Researcher: The target is a DUF4262 domain-containing protein from Vibrio: MNHITMRNMQIESVIKKHGIIIHGVSNFAYSTGMTNYGLPEIIITTMSQRTQAYLINHFFHKWLEEGVELKSVEPMFEKRDGSDALMKFEKLSVSGELTDKYVCQTIAYYQENFHLAQNGVSFVQLVFADHNDHYPDHPEYDHKGVPQKIFKKLTLN

The starting design is a 73-residue minibinder: MKIFFYIYIYVDDDDDDDDPLSAIKAFLKDFLDDDDDDDAEVEITKLGDNIFLVYIKDPDGIYVFRIFIYIIR

This is the structural model for those sequences.
Amino acid sequence: MNHITMRNMQIESVIKKHGIIIHGVSNFAYSTGMTNYGLPEIIITTMSQRTQAYLINHFFHKWLEEGVELKSVEPMFEKRDGSDALMKFEKLSVSGELTDKYVCQTIAYYQENFHLAQNGVSFVQLVFADHNDHYPDHPEYDHKGVPQKIFKKLTLN
Amino acid sequence: MKIFFYIYIYVDDDDDDDDPLSAIKAFLKDFLDDDDDDDAEVEITKLGDNIFLVYIKDPDGIYVFRIFIYIIR
């Protein structure tokens, strides 16, 4: 059995048994498995990989129990000054750089195992604000203190 | 709570002392806070030439990580 086939079988086994697997690559992480429950997949491109894994797993279980909520995210972390660290979800266009370079394992999984085209998979990004509560589209966002790759947002029509 | 995590570690083929355990230890140092290294329960199992399974139990007992580490050359 070759190396790629063994990896794919391990991923399938984890998803069948536990519902989700989280892929960590350098400085980002993303999920596979949430689509099987009618949930969007999650990508996070900032914070430690430990925090990324924790948050993805947290929202998977929360949304399974309570349903999807994308309009508000309750604070879960404090900034250095003791105030709430802000974050929000953004719906993503499942195309281009996201599918070509970032979430490859998830797109391949659904295509190979379910013949699901990539437009059948929804993605959201959990986006963090900086120390001044600015998100990356703000002119004064602290790109050096909180480096965070942002993907193209979903636009309907 | 168990978290299943796949980590892809890229290793430069030009390194003559190419030891996958060194790359794994570097990842674990960053993944585990330095202050908690001695208290975490960590077990590493080799599954194949480039595939390792790492079990981590946090010292506070809240999380258990099962991490598949793929070494990519």
């Amino acid at each position: 059995m070759n190396h790629i086939t063994m990896r794919n079988m391990q991923i399938e086994s984890v998803i069948k048994k536990h519902g989700i697997i989280i892929h960590g690559v350098s400085n980002f992480a993303y999920s596979t498995g949430m689509t099987n429950y009618g949930l969007p997949e999650i990508i996070i491109t900032t914070m430690s990989q430990r925090t990324q894994a924790y948050l993805i797993n947290h929202f998977f279980h929360k949304w399974l129990e309570e349903g999807v909520e994308l309009k508000s995210v309750e604070p879960m972390f404090e900034k250095r000054d003791g105030s709430d660290a802000l974050m929000k979800f953004e719906k993503l266009s499942v195309s281009g750089e996201l599918t070509d370079k970032y979430v490859c394992q998830t797109i391949a999984y659904y295509q190979e195992n379910f013949h699901l085209a990539q437009n059948g998979v929804s993605f959201v990004q959990l986006v963090f604000a900086d120390h001044n509560d600015h998100y990356p589209d703000h002119p004064e966002y602290d790109h050096k203190g909180v480096p965070q790759k942002i993907f193209k947002k979903l636009t309907l029509n | 709570m168990k978290i299943f995590f796949y980590i892809y570690i890229y290793v430069d083929d030009d390194d003559d002392d190419d030891d996958p355990l060194s790359a794994i230890k570097a990842f674990l140092k960053d993944f585990l806070d330095d202050d908690d290294d001695d208290d975490a329960e960590v077990e590493i199992t080799k599954l194949g030439d480039n595939i390792f399974l790492v079990y981590i139990k946090d010292p506070d007992g809240i999380y258990v990580f099962r991490i598949f580490i793929y070494i990519i050359r």

Where do they meet?

Modeller: The binder's first strand pairs with a target strand through backbone hydrogen bonds to Ile22 and Gly24. Helical parts of the target flank this pairing, offering Arg7, Gln10, Ile11, Val14 and His18 on one side and Gln49, Arg50, Ala53, Tyr54 and Asn57 on the other. All structures and effects on binding here are computed predictions, not measurements. Each candidate is compared with the parent, the best design so far.

Researcher: What happens with aspartate 58 to serine, in a binder loop?

Modeller: Computed binding goes down. Asp58 forms a salt bridge with target Arg50, which neutral serine cannot replace. That may be the cost, though the candidate's placement is too uncertain to tell.

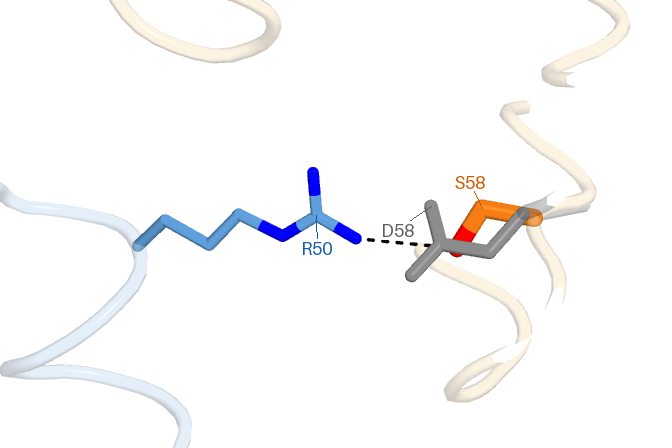
Aspartate 58 to serine, with the old side chain in gray, the new one in orange and target Arg50 in blue. Each close-up shows one of several predicted models, with close polar atoms joined by dashes; the discussion ignores those that don't recur across predictions.

Researcher: And tyrosine 10 to isoleucine, on the first strand?

Modeller: Computed binding is about unchanged, so the parent stays. Tyr10 only grazes target Val25, and isoleucine finds no lasting partner. Binder Tyr6 also loses its hydrogen bond to target Gln10, at no apparent cost.

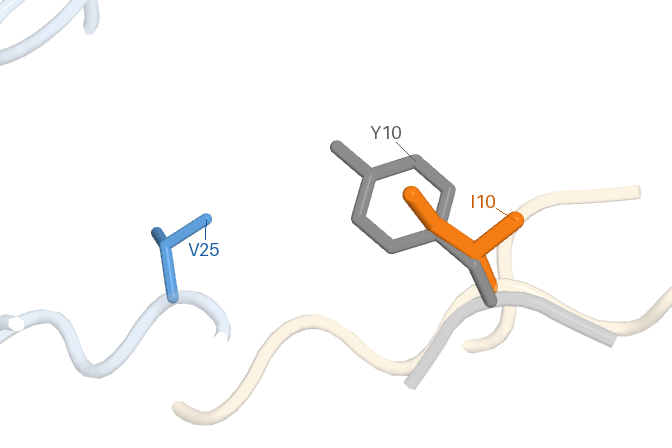
Tyrosine 10 to isoleucine, near target Val25.

Researcher: What about aspartate 35 to serine, in a loop?

Modeller: The swap is computed to be favorable and is kept. Asp35 has no stable target contact, while serine just brushes Arg50. Elsewhere, binder Tyr8 gains packing and a hydrogen bond with target Gln105, binder Asp34 hydrogen-bonds to target Ser48, and binder Phe5 leaves target Ala29. Removing a charge may help this very acidic loop settle.

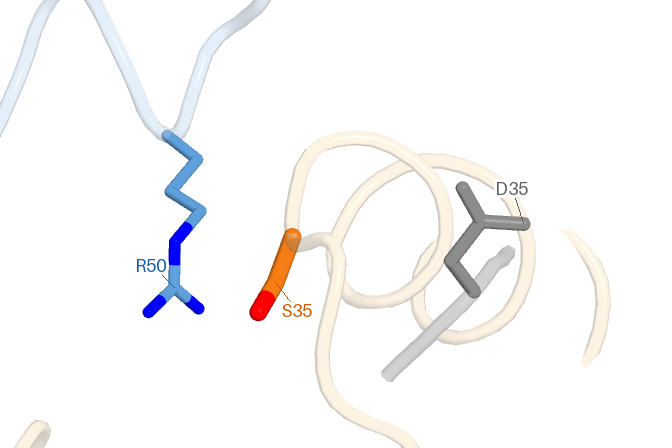
Aspartate 35 to serine near target Arg50, with the old binder laid onto the new pose.

Researcher: Phenylalanine 4 to tyrosine, on the pairing strand?

Modeller: This candidate is far inferior by the score. Phe4 rests against target Val14 and His18 while its backbone pairs with Ile22. Tyrosine adds only a hydroxyl, yet the binder cannot be placed reliably, so contacts leave the drop unexplained.

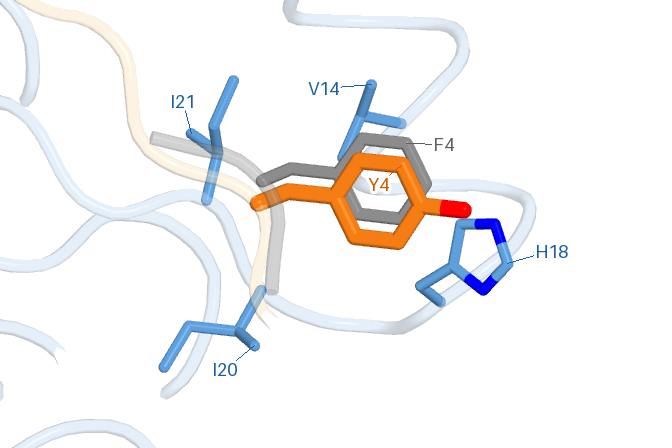
Phenylalanine 4 to tyrosine, beside target Val14 and His18.

Researcher: How does aspartate 58 to arginine fare?

Modeller: It is computed to be unfavorable. The loop's salt bridge gives way to a positive charge near target Arg50, which probably repels it. Hydrogen bonds from binder Tyr8 to target Gln105 and binder Asp34 to target Thr51 also disappear.

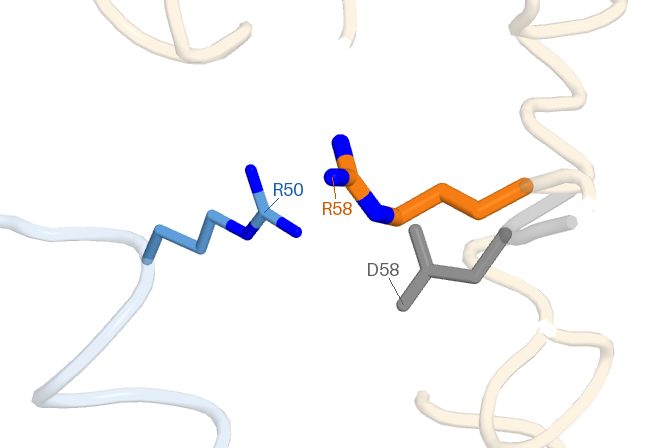
Aspartate 58 to arginine, near target Arg50.

Researcher: And aspartate 58 to glutamate?

Modeller: Computed binding goes down sharply, with no dependable placement. Glutamate keeps the charge but is one carbon longer, suggesting that the bridge to target Arg50, or the loop itself, depends on aspartate's geometry too.

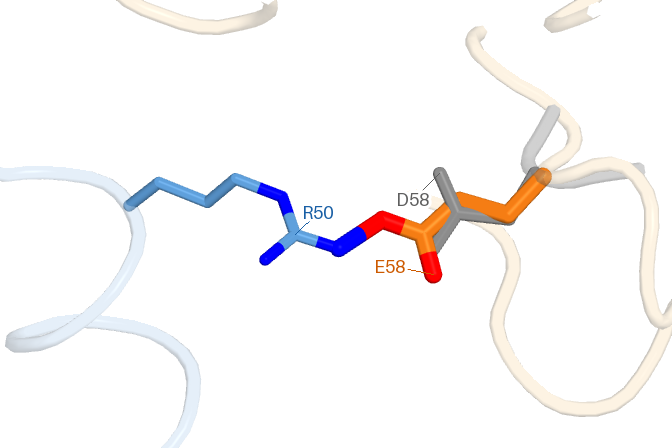
Aspartate 58 to glutamate, near target Arg50.

Researcher: What does phenylalanine 5 to tryptophan do?

Modeller: It is computed to be strongly unfavorable. Phe5 reaches from the first strand between the target's strand, at Ile22 and Gly24, and its helix, at Gln49 and Ala53. Tryptophan may be too bulky for that space, although its position is uncertain.

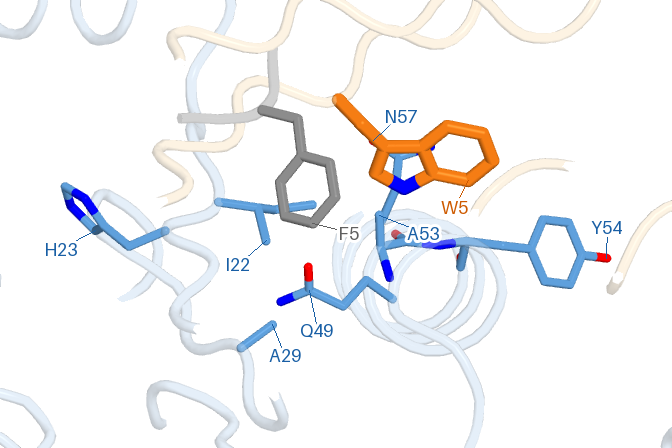
Phenylalanine 5 to tryptophan, laid onto the earlier design's pose near target Ile22, Gln49 and Ala53.

Researcher: Phenylalanine 65 to tyrosine, on the fourth strand?

Modeller: By the score, it is inferior. Phe65 lies against target Arg50, whereas tyrosine hardly reaches it, perhaps because the hydroxyl displaces the ring. Binder Tyr8 and Asp34 lose their hydrogen bonds to target Gln105 and Thr51, and new packing elsewhere does not compensate.

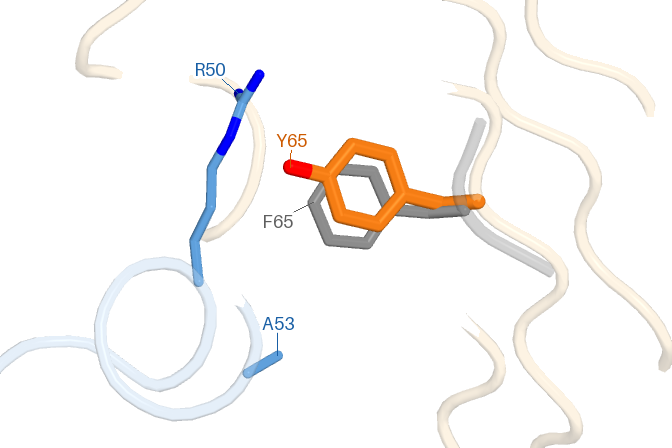
Phenylalanine 65 to tyrosine, with target Arg50 and Ala53.

Researcher: What about tyrosine 6 to leucine, on the first strand?

Modeller: Computed binding holds about level, and the parent stands. Leucine keeps the backbone pairing and the hydrophobic contact with target Ile11 and Ile21. The hydrogen bond to target Gln10 goes, though binder Tyr70 supplies one, and binder Tyr8 loses touch with target Gln105. The aromatic ring at position 6 seems dispensable.

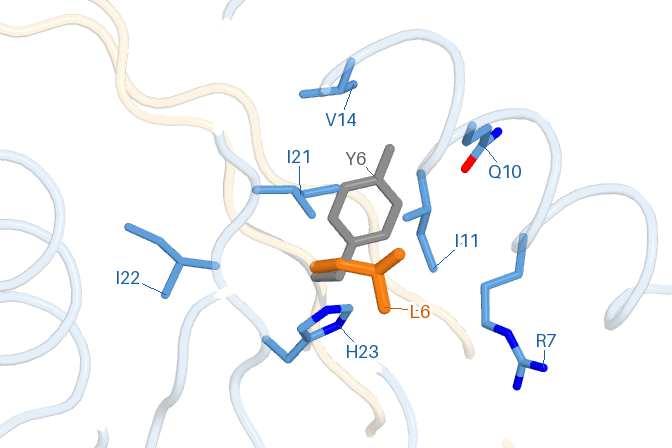
Tyrosine 6 to leucine, among target Gln10, Ile11 and Ile21.

Researcher: And phenylalanine 4 to isoleucine?

Modeller: Computed binding goes down steeply. A branched aliphatic group replaces the ring that meets target Val14 and His18, and no trustworthy arrangement emerges to show why that matters. Hydrophobicity alone appears insufficient in this parent.

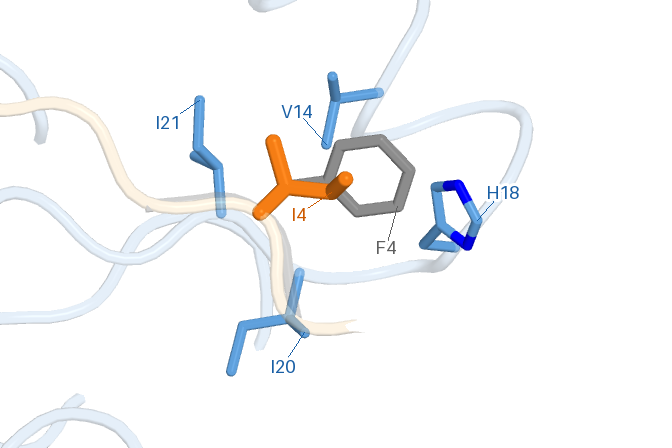
Phenylalanine 4 to isoleucine, beside target Val14 and His18.

Researcher: Tyrosine 6 to isoleucine?

Modeller: That candidate is superior by the score and becomes the parent. Like leucine, isoleucine gives up the hydrogen bond to target Gln10 and retains Ile11, Ile21 and the backbone pairing, but it also reaches target Arg7 and His23. Its beta-branched shape suits strands and may fit more closely, outweighing the lost hydrogen bond between binder Tyr8 and target Gln105.

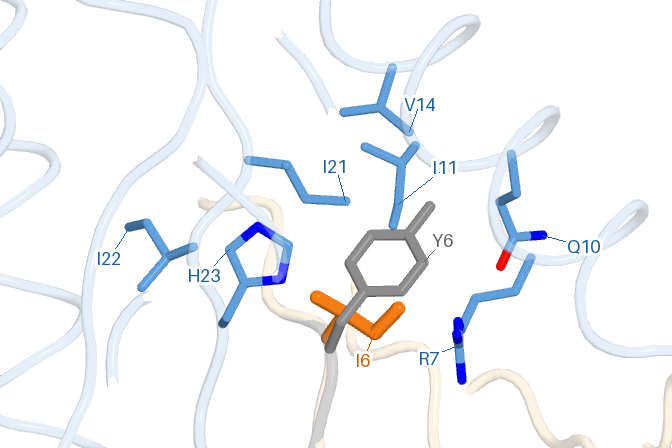
Tyrosine 6 to isoleucine, among target Arg7, Ile11, Ile21 and His23.

Researcher: What does phenylalanine 4 to tyrosine do in this parent?

Modeller: It is computed to be roughly neutral and is not kept. Tyrosine preserves the contacts with target Val14 and His18 and adds a hydrogen bond to His18. The same swap is very costly alongside binder Tyr6, so Ile6, on the same face of the strand, may make position 4 more tolerant.

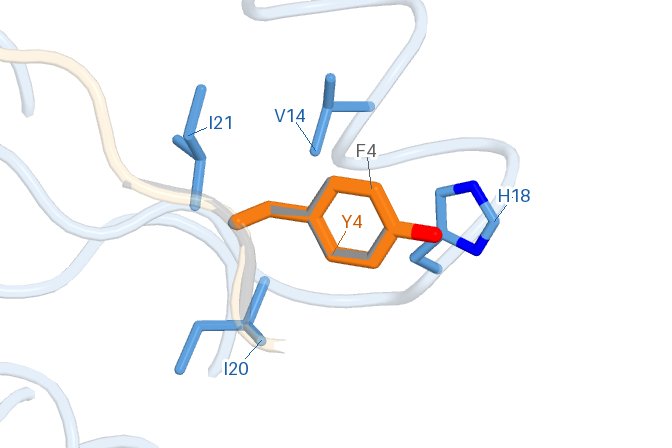
Phenylalanine 4 to tyrosine, with target Val14, His18, Ile20 and Ile21.

Researcher: How about phenylalanine 5 to methionine?

Modeller: Computed binding goes up, and the swap carries forward. Methionine holds target Ile22 and Ala53 but releases His23, Gly24 and Gln49. Binder Phe31 now meets target Gln49, while binder Asp34 comes away from target Arg50. A slim, flexible side chain may fit between strand and helix more easily than a ring, consistent with tryptophan's result.

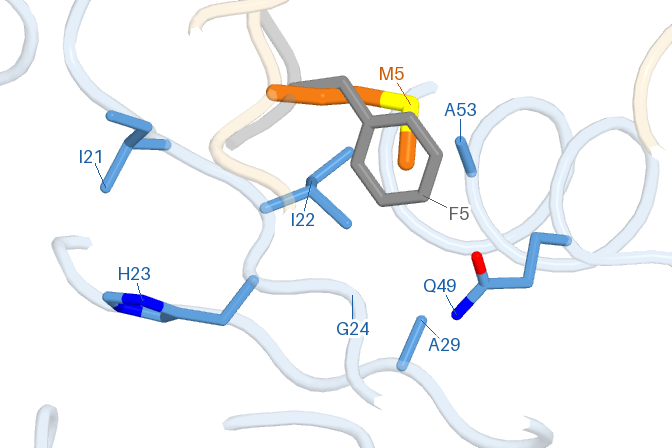
Phenylalanine 5 to methionine, among target Ile22, Gln49 and Ala53.

Researcher: Phenylalanine 68 to tyrosine, on the fourth strand?

Modeller: The two are about equal by the score, so Phe68 stays. Either ring leans on target Gln10, and the hydroxyl gains no partner.

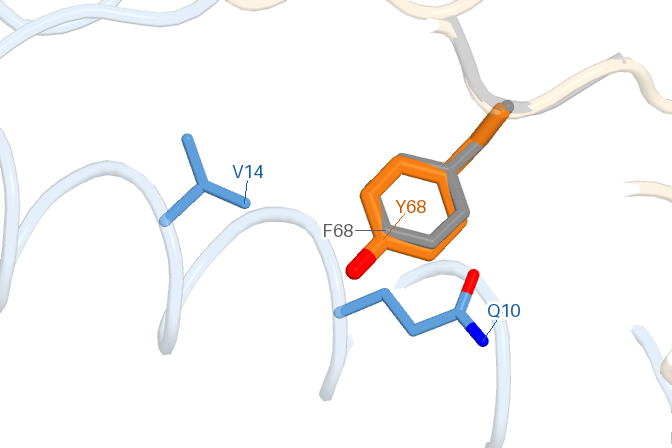
Phenylalanine 68 to tyrosine, near target Gln10 and Val14.

Researcher: And tyrosine 8 to phenylalanine, on the first strand?

Modeller: This swap is computed to be highly unfavorable. Tyr8 nestles among target Arg7, His23, Val25 and Gln105, hydrogen-bonds to His23 and pairs its backbone with Gly24. Phenylalanine retains only the Arg7 contact. The hydroxyl probably anchors the ring and, with it, this end of the strand.

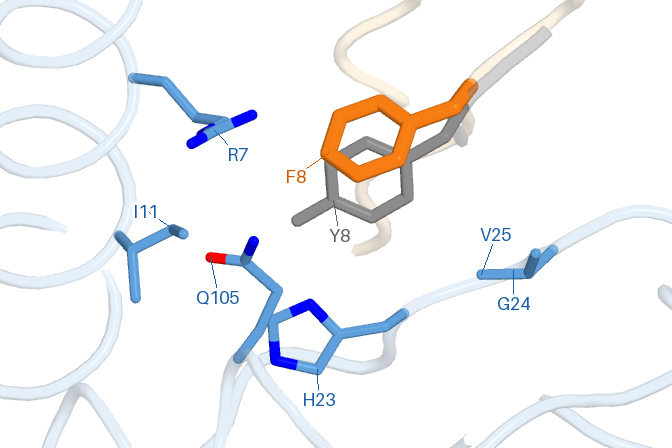
Tyrosine 8 to phenylalanine, among target Arg7, His23, Val25 and Gln105.

Researcher: What happens with phenylalanine 4 to asparagine?

Modeller: Computed binding scarcely moves, and the parent remains. Though small and polar, asparagine still touches target Val14 and His18 and pairs with Ile22. In this parent, the backbone there may matter more than the ring.

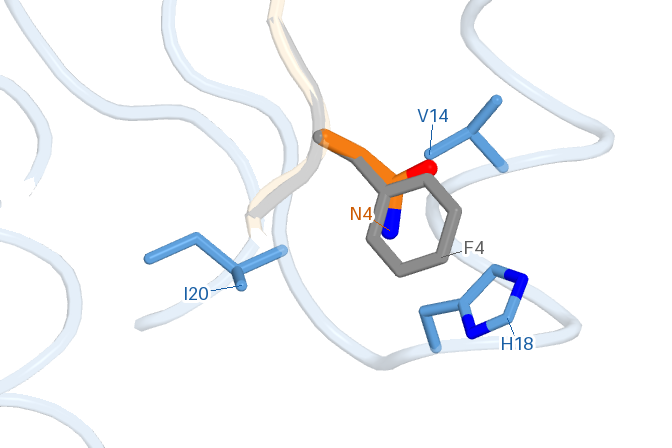
Phenylalanine 4 to asparagine, beside target Val14 and His18.

Researcher: Phenylalanine 31 to tryptophan, in the binder's helix?

Modeller: It roughly ties with the parent by the score and is not adopted. Phe31 touches target Gln49 and Arg50, while tryptophan keeps only Arg50. Either aromatic face can plausibly support an arginine.

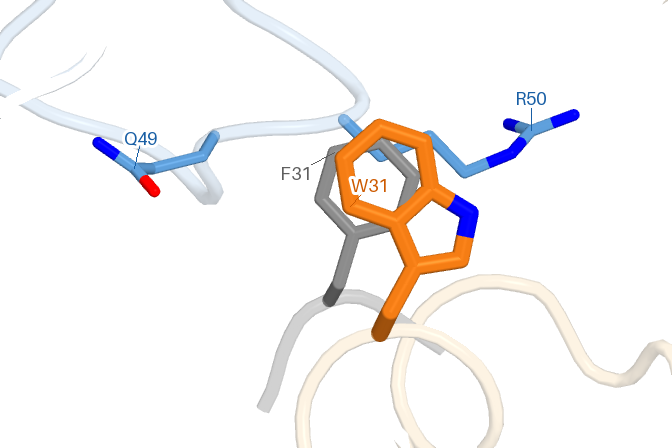
Phenylalanine 31 to tryptophan, near target Gln49 and Arg50.

Researcher: Which design is best overall?

Modeller: The one combining aspartate 35 to serine, tyrosine 6 to isoleucine and phenylalanine 5 to methionine. It is far superior to the start in computed binding, and its interface is predicted with confidence.

Its sequence is: MKIFMIIYIYVDDDDDDDDPLSAIKAFLKDFLDDSDDDDAEVEITKLGDNIFLVYIKDPDGIYVFRIFIYIIR

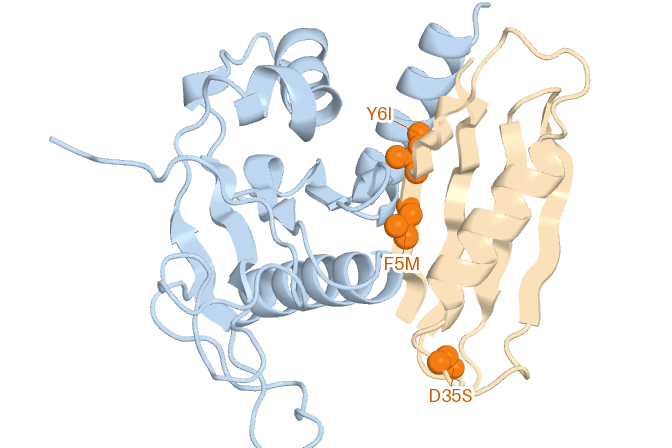
The final complex, with the target pale blue, the binder pale orange and side chains that differ from the start as orange spheres.

Researcher: What does this target want from a binder?

Modeller: The predictions favor a strand paired with target Ile22 and Gly24. Along it, they favor flexible, hydrophobic methionine at binder position 5, beta-branched isoleucine at 6, and tyrosine at 8 to hydrogen-bond with target His23. Phenylalanine is the dependable choice at 4, where the alternatives tried are tolerated only in parents carrying Ile6.

Around target Arg50, they favor aspartate at binder position 58, phenylalanine at 65, an aromatic ring at 31 and serine over aspartate at 35. They argue against tryptophan at 5, removing the hydroxyl at 8, adding one at 65, and replacing Asp58, even with another acid.